A cysteine at the front of the redox-active motif is the signature of our target, a thioredoxin from Planctomycetia. We approach the surface around it with a 79-residue minibinder, making one replacement at a time and comparing each mutant with the incumbent, the best design so far. Nothing here is measured at the bench: every structure and every outcome is computed.

Here is the target: MGKALQVNSDNFIAEVLEFPGIVLVDFWGPGCAPCRALAPVLDAVADANDGVAKVVKVDISESDDVANHYGITTIPTIMVFKNGDLIDQLVGVQSKAKLQGIIDENK

And here is our starting binder: QELLEFLQEMAEELKKMPEKDMLEFFEKKWNEFLKENGEPGGKVEMEEDEDAITFDLYAKDEDGNYEFAIAQMFIRLPR

Here is the predicted structure of the unmutated complex.
């Protein structure tokens, strides 16, 4: 599906760290207007990159152990993994063009 | 200047000061960062609840309005 997948502490390892390829992880939380502004951008990126890159979302209010592990103090934060390795990190609202460029550089 | 590095630095600096000083300090630094990056300016809004202090960061859009926050930083409170 060309839609960001909800992920939590129970499946983060399997869905992100053990996934072969590119994963964009959106750390977000309730009551975050910029997180809401980013959501349609992430869905568009997921749609455009089906089969090439995976897009997941982590609610930091539900999965604070994952957020704490990565030191998340600002949302939205997007972390980019390639074959389980963290290769890039972005904070705040992002454009589709920015995220697509990162995918294109690393596929 | 990278927004990630700026915010990481702010997260560390804010922890070292009394809560009452945080908003003025952060907004001053935010506007300095925006100016250094050629942006027209912004504001910071601060709220506190039982669990955290949160800061919403705004930048002016092309029309000079603060339509949406671009990021939210939080400092978790004990208990």
């Amino acid at each position: 599906m060309g839609k960001a997948l909800q992920v939590n502490s129970d499946n983060f390892i399997a869905e992100v760290l053990e996934f072969p390829g590119i994963v964009l992880v959106d750390f977000w939380g309730p009551g975050c207007a910029p997180c809401r502004a980013l959501a349609p951008v992430l869905d568009a990126v997921a749609d455009a990159n089906d089969g090439v890159a995976k897009v997941v979302k982590v609610d930091i209010s539900e999965s604070d152990d994952v957020a704490n592990h990565y030191g998340i103090t600002t949302i939205p934060t997007i972390m980019v993994f390639k074959n389980g390795d963290l290769i890039d990190q972005l904070v705040g609202v992002q454009s589709k063009a920015k995220l697509q460029g990162i995918i294109d550089e690393n596929k | 200047q990278e927004l990630l590095e700026f915010l990481q630095e702010m997260a560390e600096e804010l922890k070292k000061m009394p809560e009452k000083d945080m908003l003025e300090f952060f907004e001053k630094k935010w506007n300095e960062f925006l100016k250094e990056n050629g942006e027209p300016g912004g504001k910071v809004e601060m709220e506190e609840d039982e669990d955290a202090i949160t800061f919403d960061l705004y930048a002016k859009d092309e029309d000079g309005n603060y339509e949406f926050a671009i990021a939210q930083m939080f400092i978790r409170l004990p208990r």

In the starting model, the binder's third strand runs along the target's loops, near C32, I75 and V93. Its first helix lies against the target's T74, Q89 and V91.

## Mutant L4->F

With L4->F, predicted binding stays put. The binder's L4, in the first helix, rests on the target's Q89 and V91. Phenylalanine keeps both and reaches T77 and M79. Elsewhere, the binder's Q8 gains hydrogen bonds to T73 and the G71 backbone, and its M73 meets the target's T74. The added contact brings no clear return, so we keep leucine.

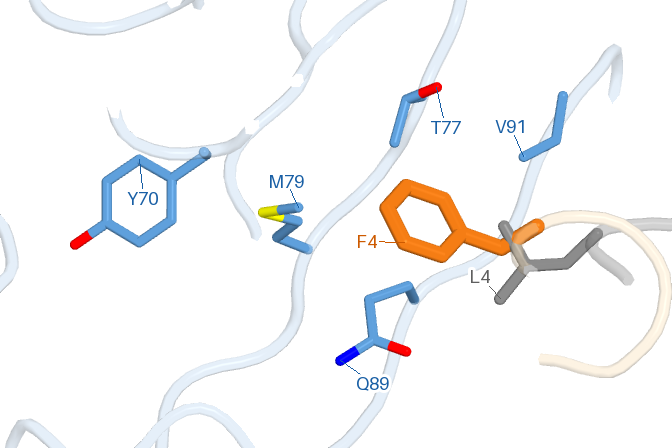
L4->F, with the old side chain in gray, the new one in orange, and the target's Y70, T77, M79, Q89 and V91 in blue. These views use one predicted model apiece and draw its polar contacts as dashes; some don't hold up in repeat predictions, and the text doesn't count them.

## Mutant I70->E

In the I70->E mutant, the binder's modelled hold is weaker. This third-strand residue makes a backbone hydrogen bond with the target's V93, which glutamate retains while also touching G92. Contact with the target's P34 passes from the binder's A69 to F68, which also meets A33. Perhaps a carboxylate sits poorly beside this largely nonpolar patch, or the neighboring shift is costly. Isoleucine stays.

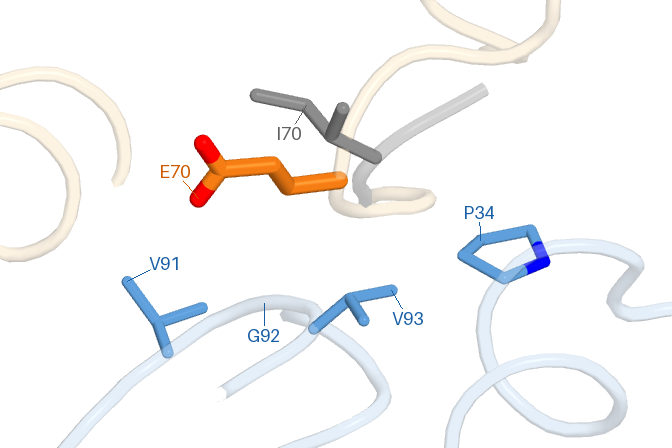
I70->E beside the target's P34, V91, G92 and V93.

## Mutant L4->V

Upon L4->V, the complex is predicted to form about as readily. The shorter valine still reaches the target's Q89 and V91, although the binder's L3 loses touch with V91. This edge of the helix seems to tolerate a little less packing, and the incumbent stands.

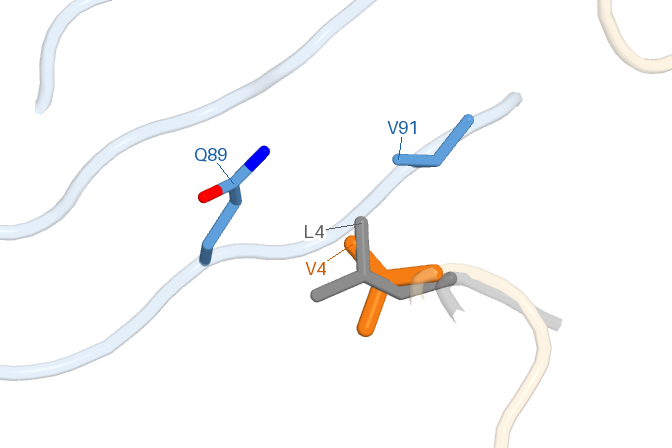
L4->V with the target's Q89 and V91.

## Mutant F74->N

If the binder takes on F74->N, its computed engagement is impaired. From the third strand, phenylalanine lies against the target's I60, I72, T73 and I75. Asparagine preserves the backbone hydrogen bond to T73 but gives up all that packing. A small polar amide is presumably a poor cover for a cluster of isoleucines, so we retain the ring.

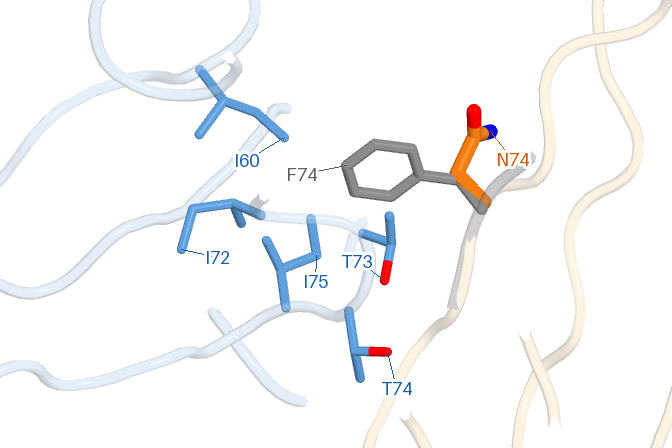
F74->N among the target's I60, I72, T73, T74 and I75.

## Mutant A11->T

Once A11->T is in the sequence, expected affinity is essentially unchanged. The binder's A11, in the first helix, only grazes the target's T73. Threonine adds a methyl and a hydroxyl but makes no firmer contact, and we do not adopt it.

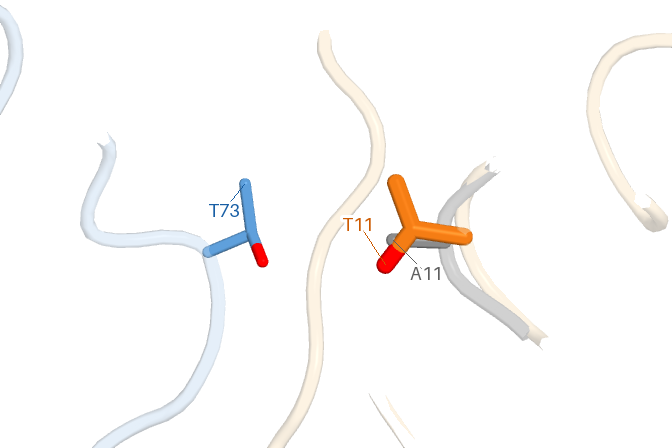
A11->T near the target's T73.

## Mutant Q72->V

Introduce Q72->V and what you get is a steep decline in predicted binding. This third-strand glutamine hydrogen-bonds to the backbone of the target's G31, leans on C32, and pairs backbone to backbone with I75. With valine, the binder cannot be placed reliably, so we have no new contacts to read. Valine has neither the reach nor the amide, which suggests that glutamine's side chain anchors the strand. Q72 remains.

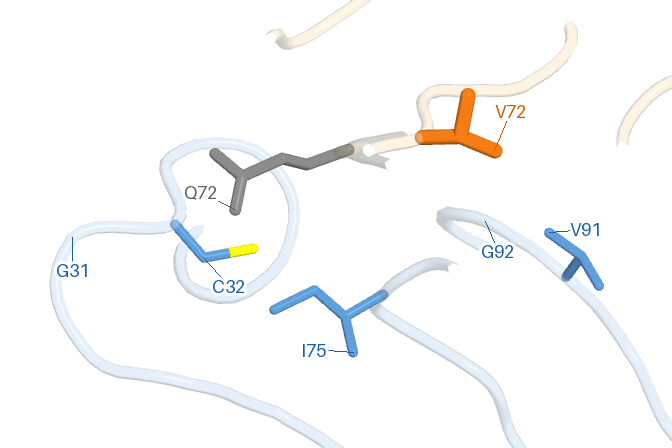
Q72->V with the target's G31, C32, I75, V91 and G92.

## Mutant L4->I

What happens to computed binding with L4->I is that it holds level. Isoleucine meets the same target residues as leucine, Q89 and V91. With phenylalanine and valine also tolerated, this helix position appears indifferent to the exact shape of a hydrophobic side chain. We continue with leucine.

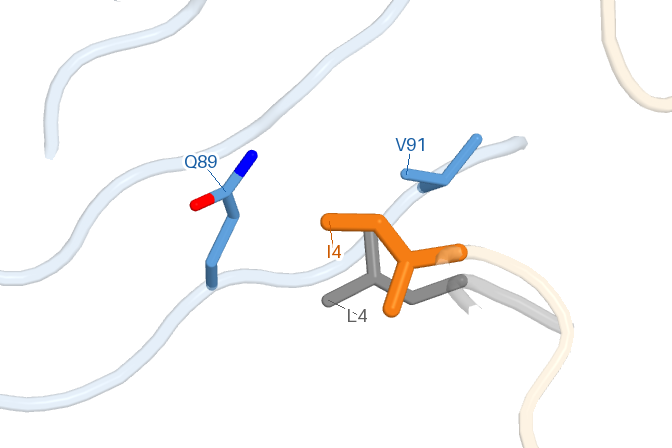
L4->I against the target's Q89 and V91.

## Mutant A69->R

In the A69->R mutant, the predicted grip on the target is weaker. Alanine, in the binder loop before the third strand, touches the target's P34. Arginine keeps that contact and adds A33, but brings its positive charge close to the target's R36. Repulsion plausibly outweighs the extra packing, and alanine stays.

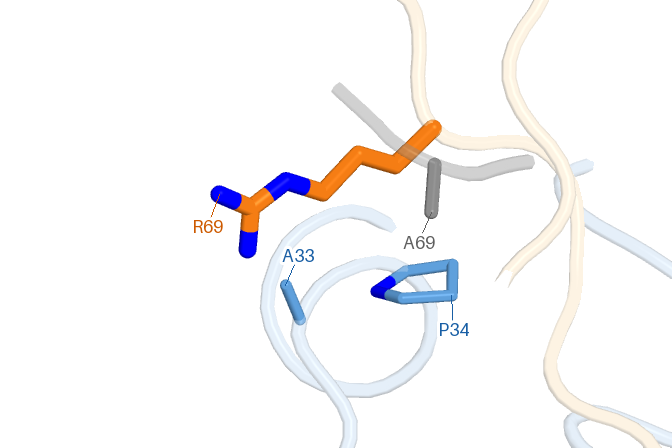
A69->R next to the target's A33 and P34.

## Mutant L7->S

Upon L7->S, the modelled complex forms much as before. The binder's L7, in the first helix, spans the target's T74 and V91, whereas the small, polar serine reaches only T74. The V91 contact looks dispensable, perhaps because the binder's L3 and L4 also cover that valine. With nothing gained, we keep L7.

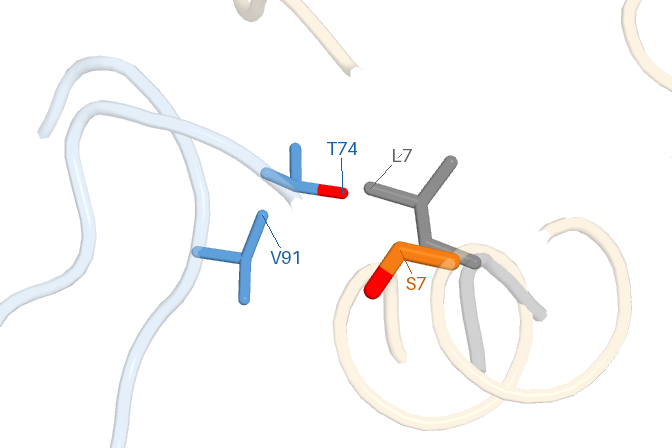
L7->S with the target's T74 and V91.

## Mutant A11->H

If the binder takes on A11->H, its engagement is predicted to be enhanced. Where alanine and threonine merely brush the target's T73, histidine settles against it. The imidazole ring probably has the reach to bridge the gap from the helix, and it is polar enough to suit a threonine neighbor. This mutant becomes the incumbent, and we carry H11 forward.

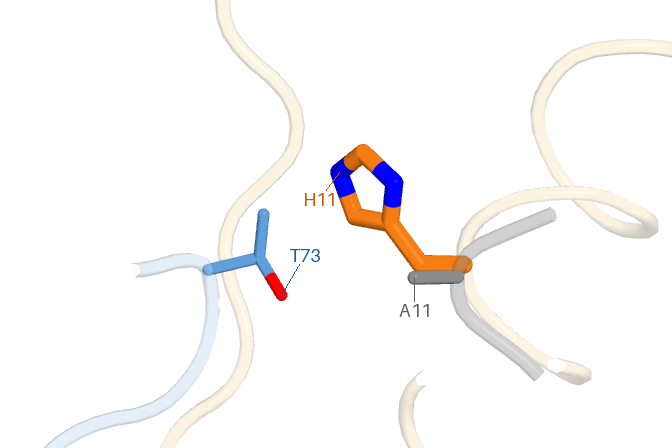
A11->H alongside the target's T73.

## Mutant A69->P

With A69->P in the sequence, computed affinity is about that of the new incumbent. Proline keeps this loop's contact with the target's P34 and adds A33, as arginine does, but carries no charge. That fits the idea that arginine's trouble is electrostatic. The binder's L4 also regains a contact with the target's V91 that has slipped in the incumbent. We stay with alanine.

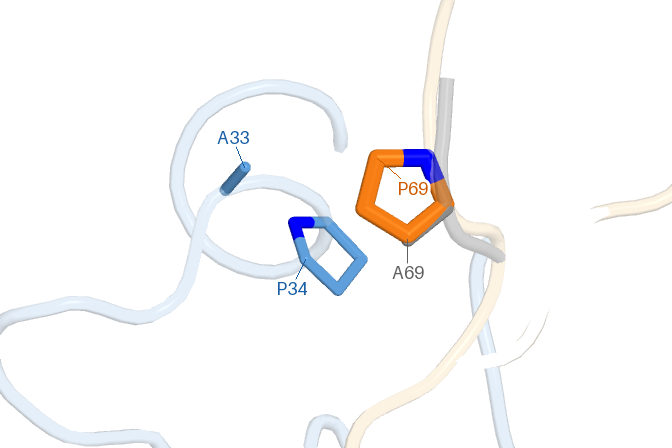
A69->P beside the target's A33 and P34.

## Mutant V44->I

Introduce V44->I and you get no real shift in predicted binding. Position 44 lies in the binder's first strand, where neither side chain makes lasting contact with the target. The binder's L4 again picks up the target's V91, with no evident benefit, and valine stays.

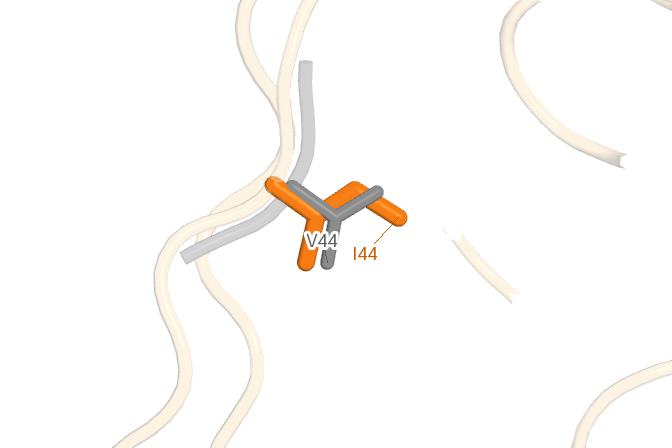
V44->I, with no target residue close enough to draw.

## Mutant M73->L

With M73->L, modelled binding stays where it is. Methionine and leucine alike only skim the target's T73 and T74 from the third strand. The binder's L4 meets V91 and its F74 meets the target's T74, but exchanging hydrophobic side chains at so marginal a contact seems to matter little. The incumbent holds.

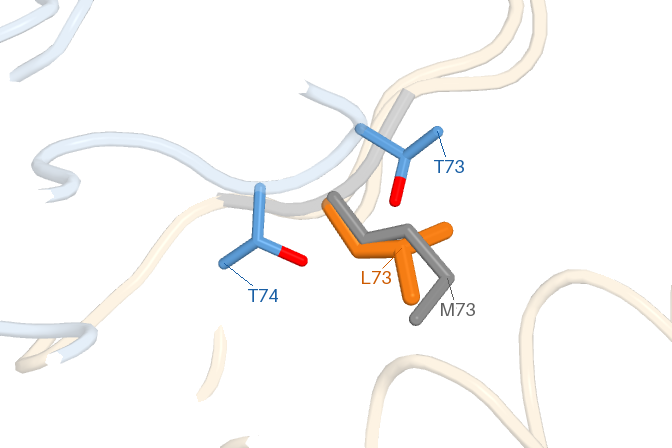
M73->L near the target's T73 and T74.

## Mutant A59->P

In the A59->P mutant, the binder's computed hold is stronger. Yet neither alanine nor proline, here in the second strand, has a steady contact with the target. The binder's L4 recovers V91, but it also does so in mutants with no predicted gain, so the contacts do not explain this result. Proline restricts the backbone and might steady the binder's fold, though that is conjecture. P59 joins H11 in the incumbent.

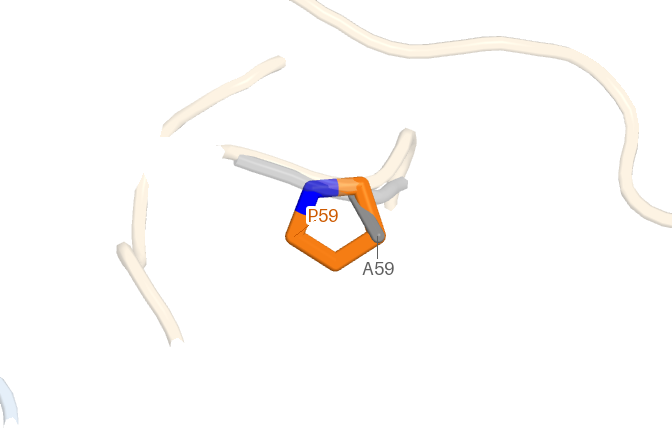
A59->P, with no target residue near enough to appear.

## Mutant I70->R

Upon I70->R, the complex is expected to form just about as readily. Arginine preserves the strand's backbone hydrogen bond to the target's V93. So this position can accept a long, charged side chain, and glutamate's penalty, seen in an earlier background, may reflect its negative charge or the accompanying loop shift. We keep isoleucine.

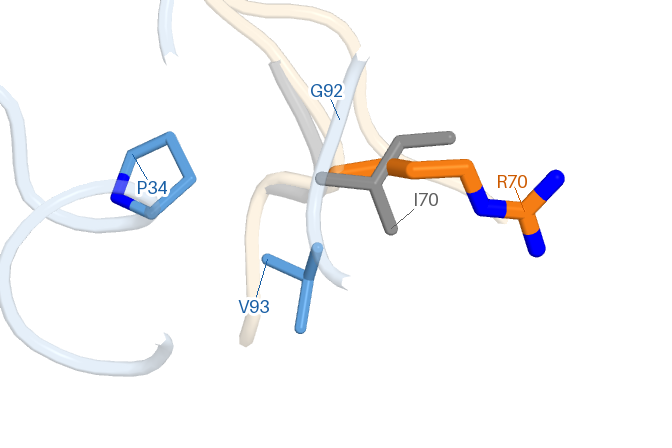
I70->R with the target's P34, G92 and V93.

## Mutant A69->D

If the binder takes on A69->D, its predicted engagement is preserved. Aspartate touches the target's P34 as alanine does, and the binder's F74 adds contact with the target's T74. A negative charge is tolerated in this loop, but no salt bridge to the target's R36 appears. Alanine remains.

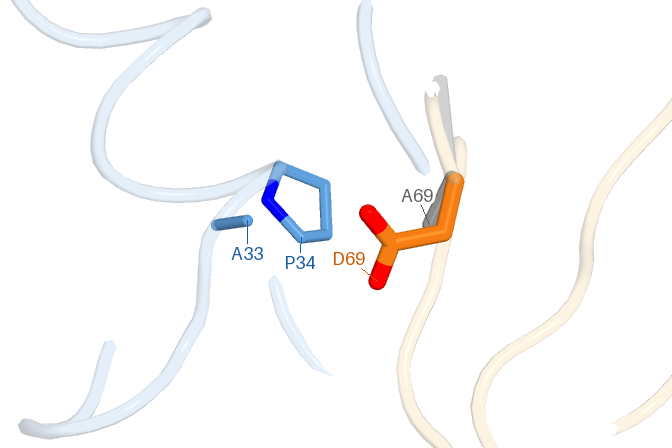
A69->D next to the target's A33 and P34.

## What this target wants

Our best design carries A11->H/A59->P, and its predicted binding is far better than that of the start, with a confidently modelled interface.

Its sequence is: QELLEFLQEMHEELKKMPEKDMLEFFEKKWNEFLKENGEPGGKVEMEEDEDAITFDLYPKDEDGNYEFAIAQMFIRLPR

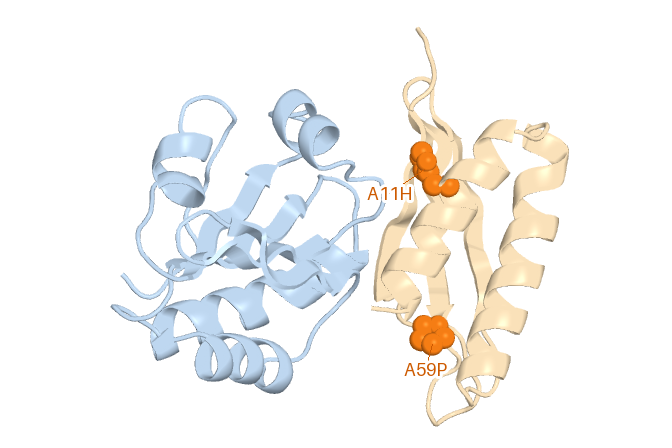
The final complex, with the target in pale blue, the binder in pale orange, and the side chains that differ from the start as orange spheres.

The predictions favor a binder strand whose positions 70, 72 and 74 make backbone hydrogen bonds with the target's V93, I75 and T73. Two side chains on that strand appear to carry the interface: glutamine at 72, reaching the target's G31 backbone beside C32, and a large hydrophobic ring at 74, covering I60 and I75.

On the binder's helix, the models prefer histidine at 11, large enough to rest on the target's T73. The contacts around the target's V91 are more forgiving, since binder position 4 accepts several hydrophobic shapes and position 7 accepts even serine. Proline at 59 is favored too, apparently through an indirect effect.

In the binder, the predictions argue against valine at 72 above all, and against a small polar residue at 74, glutamate at 70, and a positive charge at 69, where it approaches the target's R36.